# Designing a Nanobody Against Bacterial Thioredoxin

## The target and its active-site surface

The target is thioredoxin from bacteria, a small protein that reduces disulfide bonds in other proteins through a pair of active-site cysteines. The binder is a nanobody, a single antibody domain that reaches its target mainly through three loops, CDR1, CDR2 and CDR3. Every structure and every outcome below is computed by a structure prediction model, and no assay has tested any of them.

Target sequence: MGAVAELTGASFEQDVLKSEVPVLVDFWAPWCGPCRHIAPVVEELALENGESVKVAKVNIDDHPGIAESYGISSIPTLMVFKAGDVVERLVGVQPKQRMQEVLDAAKG

Starting nanobody sequence: QVQLQESGGGLVEAGGSLRLSCLGSGLPISRSDTGWFRQAPGKEREFVASITAADGSTNYADSVKGRFTISRDNAKNTVYLQMSSLKPEDTAVYYCAGLHDGTRLVWGQGTQVTVSS

Predicted complex (target, then binder):
């Protein structure tokens, strides 16, 4: 149930920017229907990829500063971080296969 | 042109009531997840209440449960926040937000609510 880490301002730097593995970050809000729709898929990705990636989420209602820093104007938005840089951005609801493809590319 | 416009803010005594309105233009409230947020001076914006377009389900921040009610009138394309038992701590600029086409965040300009002790 907790395979997807909830990020705060403090934990974002350590768990995302300084991560030794790629990180998939789900920018979401509880009132966002499509966000809730993809949440189980994001959880599946976290469980299936093990320690080769990290999967995390940022509630933009609780952390508007992080959302602003990354220009989040649509939700859900998924970003893949590698070595502190954003290497992929997926806006809106995306198929699981597409999410896995961008994670696989980041692992290589 | 897609807009949300809040109205109904003002000065109210502690313990009083106020109803905020959020009028959608180019954003159909019946098909848009919407919510109310607030920002007090020197603080980050915080969630207050939401209503889901699909089934009308609502959610509230703990600080307002039992005192605030979100609702909508699809015929008027308007979302409401009925506030009661107001406290000085509820003083803030209140914002309406919505998801245009299910994904794009649209924010209103805000309406000031001031609760005097």
């Amino acid at each position: 149930m907790g395979a997807v880490a909830e990020l705060t301002g403090a934990s974002f730097e350590q768990d995302v920017l300084k991560s030794e593995v790629p990180v998939l970050v789900d920018f979401w809000a509880p009132w966002c229907g499509p966000c809730r729709h993809i949440a189980p898929v994001v959880e599946e990705l976290a469980l299936e990829n093990g320690e080769s990636v990290k999967v995390a989420k940022v509630n933009i209602d609780d952390h508007p500063g992080i959302a602003e820093s990354y220009g989040i104007s649509s939700i859900p938005t998924l970003m893949v971080f590698k070595a502190g840089d954003v290497v992929e951005r997926l806006v809106g609801v995306q198929p699981k296969q597409r999410m896995q493809e961008v994670l696989d590319a980041a692992k290589g | 042109q897609v807009q949300l416009q809040e109205s109904g803010g003002g000065l109210v005594e502690a313990g009083g009531s106020l109803r905020l309105s959020c009028l959608g233009s180019g954003l159909p409230i019946s098909r848009s997840d919407t919510g109310w947020f607030r920002q007090a001076p020197g603080k980050e914006r915080e969630f207050v209440a939401s209503i889901t377009a699909a089934d009308g389900s609502t959610n509230y921040a703990d600080s307002v449960k039992g005192r605030f009610t979100i609702s909508r009138d699809n015929a008027k394309n308007t979302v409401y926040l009925q506030m009661s038992s107001l406290k000085p701590e509820d003083t803030a600029v209140y914002y309406c937000a919505g998801l245009h086409d299910g994904t794009r965040l649209v924010w209103g300009q805000g309406t000031q609510v001031t609760v005097s002790s």

Both chains are numbered sequentially, so the nanobody numbers do not follow a standard antibody scheme.

The site surrounds the target's Trp31, an exposed aromatic residue beside Cys32, Gly33 and Pro34. Nearby loops add Ile60, Asp61 and the stretch from Ile72 to Pro76, while Arg36, Pro64, Val91 and Gly92 complete the surface.

In the starting model, the binder's Asp33, Phe37, Ser50, Ala97, Leu99 and Leu105 all lie against the target's Trp31. Asp33 also hydrogen-bonds to the backbone of target Gly33, and binder Thr52 hydrogen-bonds to target Arg36. Binder Thr103 and Leu105 each form backbone-to-backbone hydrogen bonds, with target Ile75 and Ser73 respectively. The Thr103 side chain makes a further bond to the backbone of Ile75.

This starting design is the first current lead. Each mutant is compared with the lead of the moment and replaces it only if it ranks better.

## CDR3 against Trp31 and Ile75

What happens when the leucine at CDR3 position 105 becomes tryptophan, L105W?

Prediction: the substitution is strongly disfavored by the calculation, and the lead stays. Leu105 rests on the target's Trp31, Ser73 and Ile75, and its backbone bonds to that of Ser73. With Trp105 the model settles on no reliable arrangement, so the new contacts are unknown. A likely reason is size: the larger ring system may not fit where leucine does.

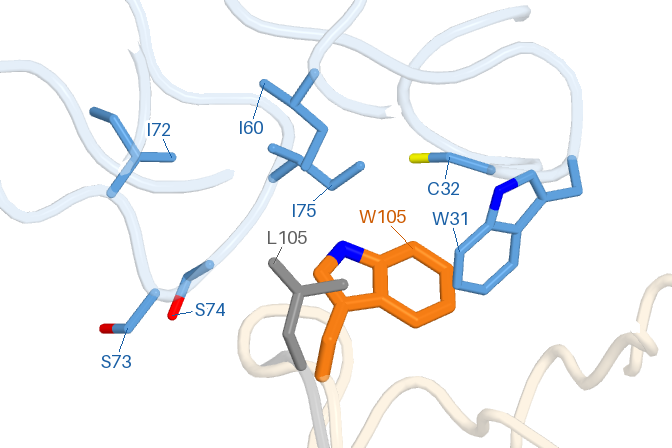
Close-up of L105W, with the old side chain gray, the new one orange, and target residues including Trp31, Ser73 and Ile75 blue. Here and below, any dashes link polar atoms that lie close in one sampled model; the description keeps to bonds found in a majority of the models.

Can one CDR2 change and two CDR3 changes work together, as S50R/L99I/L105Y?

Prediction: this mutant underperforms in silico by a wide margin, and the lead is unchanged. Ser50 and Leu99 both contact the target's Trp31, with Leu99 also reaching Cys32 and Ile75, while Leu105 holds its place by Ser73. None of the three replacements has a dependable modelled position. Arginine brings charge and bulk and tyrosine brings a polar ring, either of which could disturb this surface, but the trial cannot separate their effects.

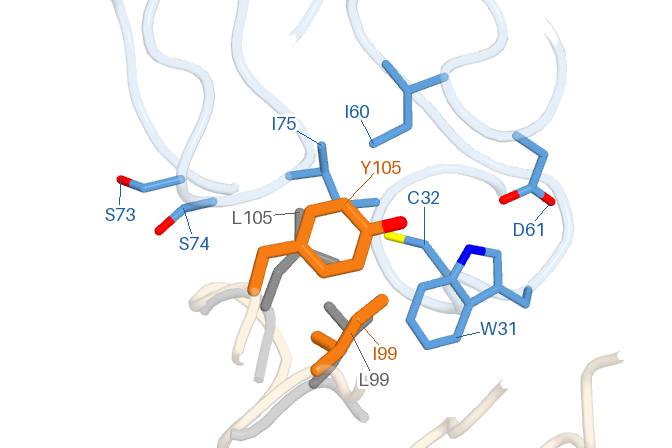
Close-up of L105Y and L99I near target residues including Trp31, Cys32, Ser73 and Ile75.

What do two larger residues and a valine do in CDR3, as A97Y/G98Y/T103V?

Prediction: the combination is expected to be very damaging, so the lead is kept. Ala97 lies against the target's Trp31, Gly98 only grazes it, and Thr103 bonds to Ile75 through both backbone and side chain. The mutant yields no trustworthy pose. Two tyrosines may crowd the tryptophan, and valine cannot supply the side-chain hydrogen bond, though the blame cannot be divided among them.

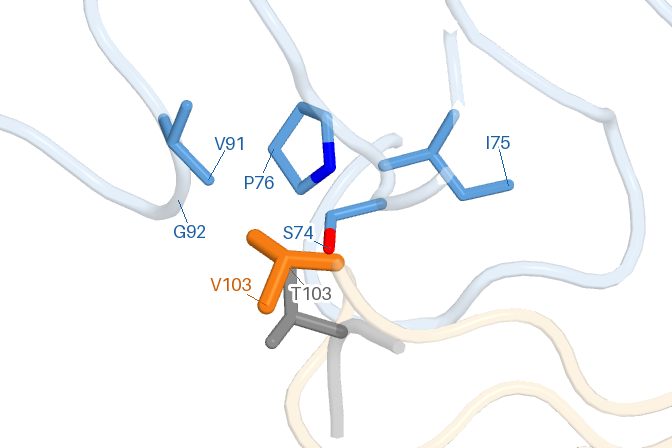
Close-up of T103V, laid onto the earlier design's pose, near target residues including Ser74, Ile75 and Pro76.

## CDR1 and CDR3 around the tryptophan

Does a mutant with one CDR1 change and two CDR3 changes, T34F/G98I/T103Q, do better?

Prediction: it is predicted to weaken binding greatly, and the lead remains in place. Thr34 and Gly98 touch the target's Trp31 only lightly, while Thr103 is anchored to Ile75. The model again finds no convincing placement. Phenylalanine and isoleucine add bulk beside the tryptophan, and glutamine is longer than threonine. Crowding is a fair inference, but no single substitution can be held responsible.

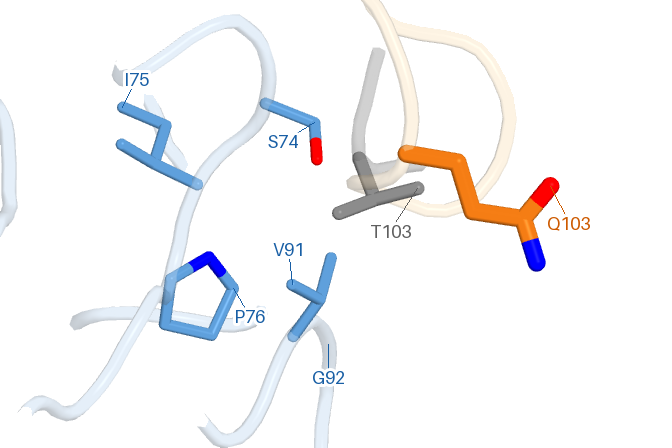
Close-up of T103Q near target residues including Ser74, Ile75 and Pro76.

And if Thr103 alone becomes glutamate, T103E?

Prediction: the mutant is disfavored by the calculation, though less severely than those before it, and the lead does not change. Here the pose survives. Glu103 keeps the backbone-to-backbone hydrogen bond with the target's Ile75 but loses the side-chain bond to the Ile75 backbone. The longer, negatively charged side chain probably suits this spot less well than compact, neutral threonine.

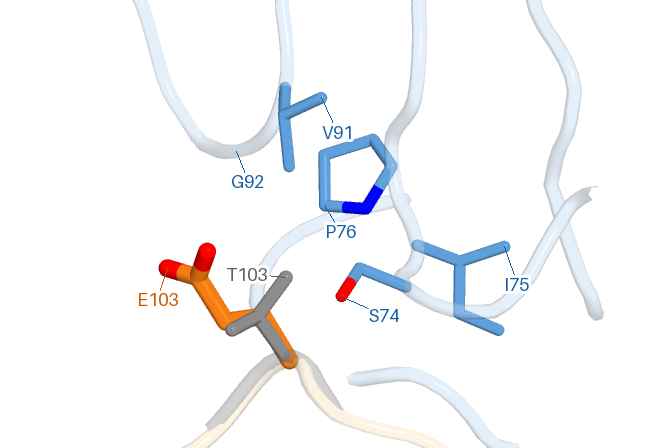
Close-up of T103E near target residues including Ser74, Ile75 and Pro76.

What if Gly98 alone becomes phenylalanine, G98F?

Prediction: the substitution is predicted to be highly damaging, and the lead stands. Gly98 has no side chain and meets the target's Trp31 only at its edge. Phe98 leaves the model without a settled interface. An added aromatic might seem a natural partner for tryptophan, but the likelier reading is that this position lacks room for a large side chain.

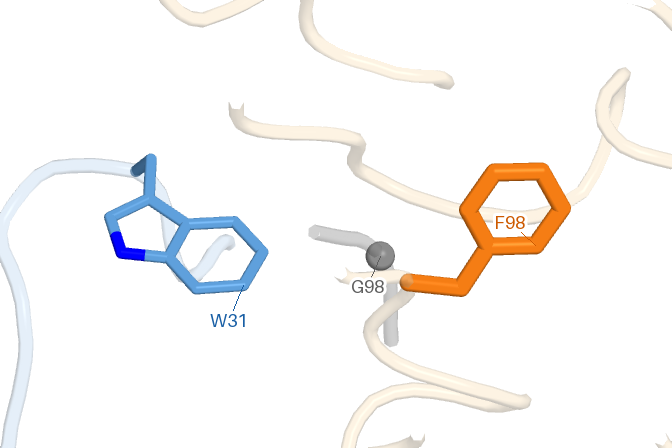
Close-up of G98F near the target's Trp31.

## CDR1 beside Trp31 and Gly33

Can the aspartate at CDR1 position 33 be exchanged for methionine, D33M?

Prediction: D33M falls far behind the lead in silico, and the lead is retained. Asp33 both touches the target's Trp31 and hydrogen-bonds to the backbone of Gly33. Met33 has no dependable modelled contacts. Methionine could still offer a greasy surface to the tryptophan, but its side chain cannot replace that hydrogen bond, which plausibly accounts for the drop.

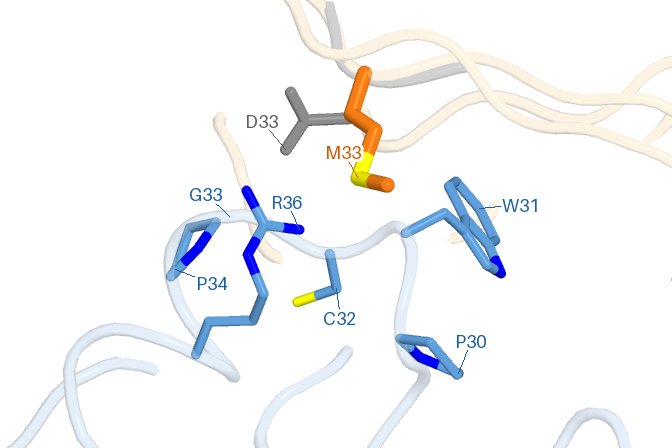
Close-up of D33M, laid onto the earlier design's pose, near target residues including Trp31, Gly33 and Arg36.

Two positions along, what does an aspartate do in place of glycine, G35D?

Prediction: the calculation strongly disfavors this mutant, and the lead holds. Gly35 makes only slight contact with the target's Trp31, and once Asp35 is introduced no stable arrangement emerges. The substitution puts a negative charge beside a largely nonpolar aromatic surface, a probable source of the trouble.

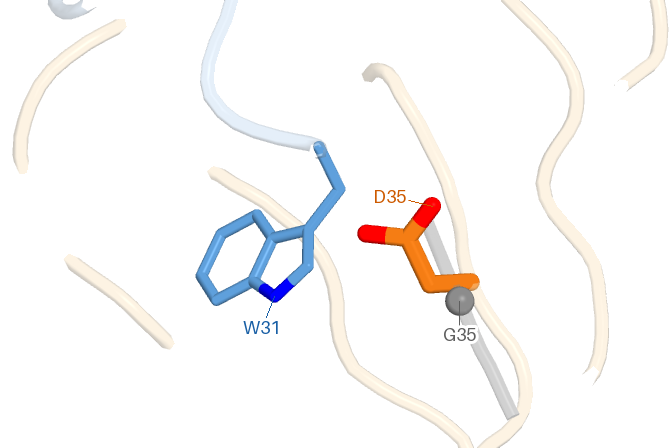
Close-up of G35D near the target's Trp31.

Does leucine succeed at position 33, as D33L?

Prediction: binding is expected to weaken greatly, so the lead is unaltered. The same two contacts of Asp33 are at stake, with the target's Trp31 and with the Gly33 backbone, and Leu33 gives no reliable pose. Like methionine, leucine is nonpolar and cannot make the side-chain hydrogen bond, so the same inference fits.

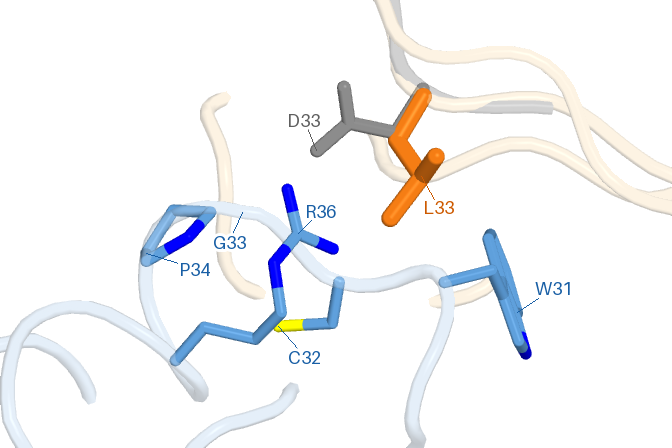
Close-up of D33L, laid onto the earlier design's pose, near target residues including Trp31, Gly33 and Arg36.

## The CDR3 tip near Pro34 and Ile75

What if the glycine at CDR3 position 102 becomes proline, G102P?

Prediction: the substitution is predicted to be advantageous, and this mutant becomes the current lead. Gly102 brushes the target's Pro34 and Ile75, and Pro102 still brushes Pro34. The larger shift is next door, where Thr103 now lies against Pro34, Ile75 and Pro76. In exchange, its side-chain bond to the Ile75 backbone disappears, as does Ala97's contact with Trp31. Proline is more rigid than glycine, which may help hold the loop in a useful shape.

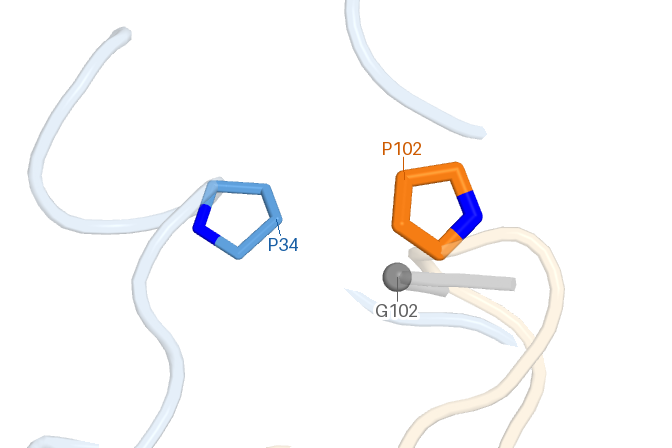
Close-up of G102P near the target's Pro34.

With that proline in place, can histidine serve at position 105, L105H?

Prediction: the mutant underperforms by a large margin in silico, and the G102P design remains the lead. Leu105 still sits on the target's Trp31, Ser73 and Ile75, while His105 has no believable placement. A polar ring is probably a poor substitute for a flexible, fully nonpolar side chain here.

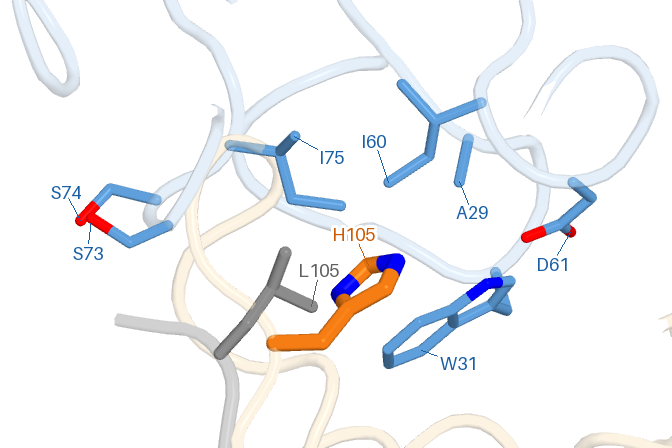
Close-up of L105H, laid onto the earlier design's pose, near target residues including Trp31, Ser73 and Ile75.

## Small side chains facing Trp31

What does a single added methyl group do at CDR1 position 35, as G35A?

Prediction: G35A outperforms the lead in silico and takes its place. Gly35 has no lasting contact with the target in the G102P design, whereas Ala35 rests directly on Trp31. The small nonpolar side chain likely adds contact with the tryptophan without demanding much space.

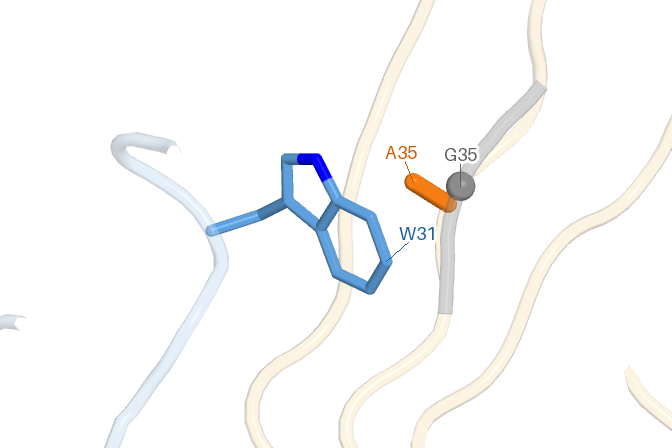
Close-up of G35A near the target's Trp31.

Does isoleucine match leucine at CDR3 position 99, as L99I?

Prediction: it is predicted to be damaging, plainly but not drastically, and the lead is kept. Leu99 and Ile99 both contact the target's Trp31, Cys32 and Ile75, so the listed contacts do not explain the loss. The two side chains are equal in size but differ in shape, and a subtly poorer fit is possible.

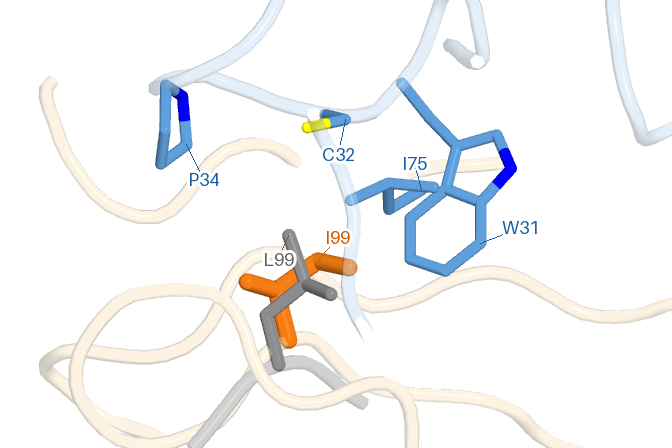
Close-up of L99I near target residues Trp31, Cys32, Pro34 and Ile75.

## The loop edges and the leucine at 99

Can all three loops change at once, as T34I/T52S/P102Q?

Prediction: this mutant is predicted to strengthen binding and becomes the new lead. Ile34 and Ser52 keep the light touches of their predecessors on the target's Trp31 and Arg36, and Gln102 brushes Ile75 as well as Pro34. Thr103 regains its side-chain bond to the Ile75 backbone but gives up packing on Pro34 and Ile75, and Ser50 leaves Trp31. The regained bond may help, but the gain cannot be credited to any one substitution.

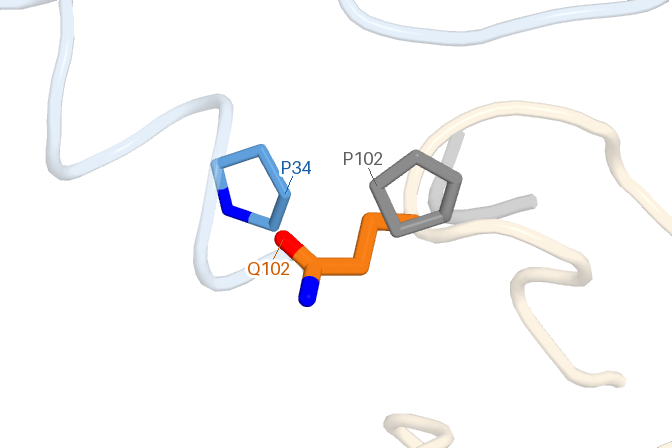
Close-up of P102Q near the target's Pro34.

In this new setting, does L99I fare differently?

Prediction: no, the substitution is again disfavored by a plain margin, and the lead stays. Ile99 once more reaches the same target residues as Leu99, namely Trp31, Cys32 and Ile75. The contacts leave the preference unexplained, with side-chain shape still only a possible reason.

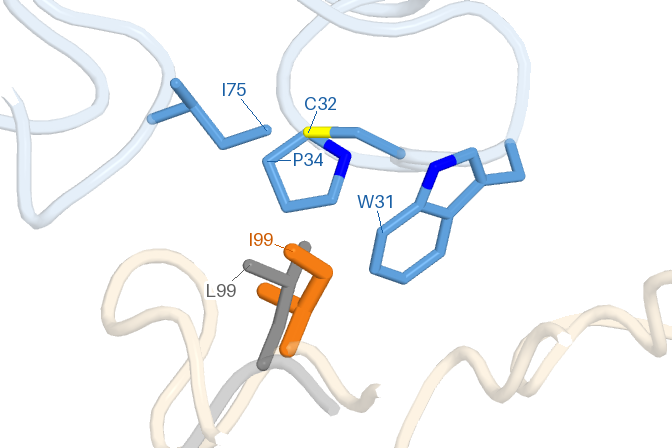
Close-up of L99I in the later lead, near target residues Trp31, Cys32, Pro34 and Ile75.

What if the CDR2 alanine at position 53 becomes serine, A53S?

Prediction: the change is predicted to be tolerated, with a result about level with the lead, which is not replaced. Neither Ala53 nor Ser53 has a steady contact with the target, so a near-neutral outcome is unsurprising.

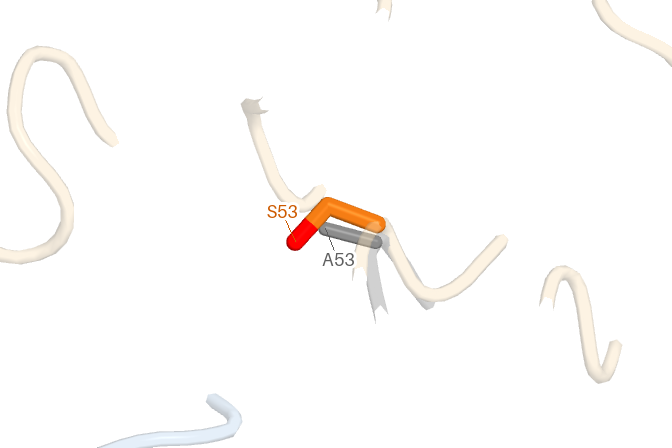
Close-up of A53S, where no target residue is close enough to be drawn.

The best design overall is therefore the T34I/T52S/P102Q mutant. Relative to the start it carries T34I/G35A/T52S/G102Q, and it ranks far better in a confidently predicted complex.

Final nanobody sequence: QVQLQESGGGLVEAGGSLRLSCLGSGLPISRSDIAWFRQAPGKEREFVASISAADGSTNYADSVKGRFTISRDNAKNTVYLQMSSLKPEDTAVYYCAGLHDQTRLVWGQGTQVTVSS

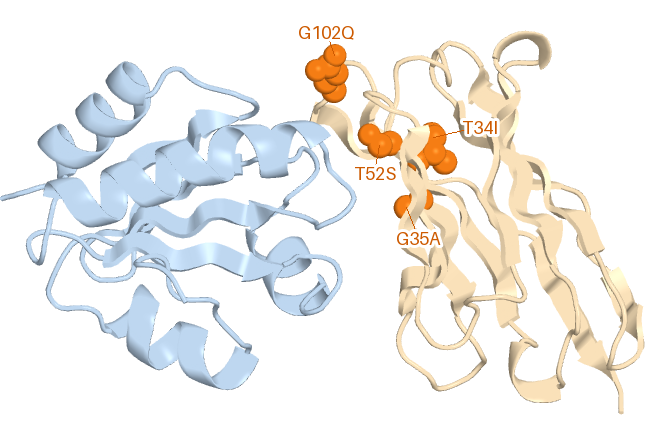
The whole final complex, with the target pale blue, the binder pale orange, and the side chains that differ from the start shown as orange spheres.

## What this target wants from a binder

The predictions favor a binder that surrounds the target's Trp31 with well-fitted, mostly nonpolar side chains and secures the edges with hydrogen bonds. In the final model, Asp33, Ala35, Phe37, Phe47, Ala97, Leu99 and Leu105 all meet that tryptophan.

Position 105 favors leucine: tryptophan and histidine each fail alone, and tyrosine fails in company. Position 99 also favors leucine, with isoleucine worse both times it is tested alone. Position 33 favors aspartate, which can bond to the Gly33 backbone where methionine and leucine cannot.

Small residues suit the tight spots. Position 35 accepts alanine but not aspartate, and position 98 is best left as glycine, since phenylalanine alone is strongly disfavored and tyrosine and isoleucine appear only in failed combinations. Position 103 favors threonine: glutamate is worse alone, while the evidence against valine and glutamine is confounded by other changes.

Position 102 is more permissive. Proline improves on glycine, and glutamine appears in the best design, though its own share is unresolved, as are those of Ile34 and Ser52. Above all, the predictions advise against forcing bulk or charge into the close-packed surface around Trp31.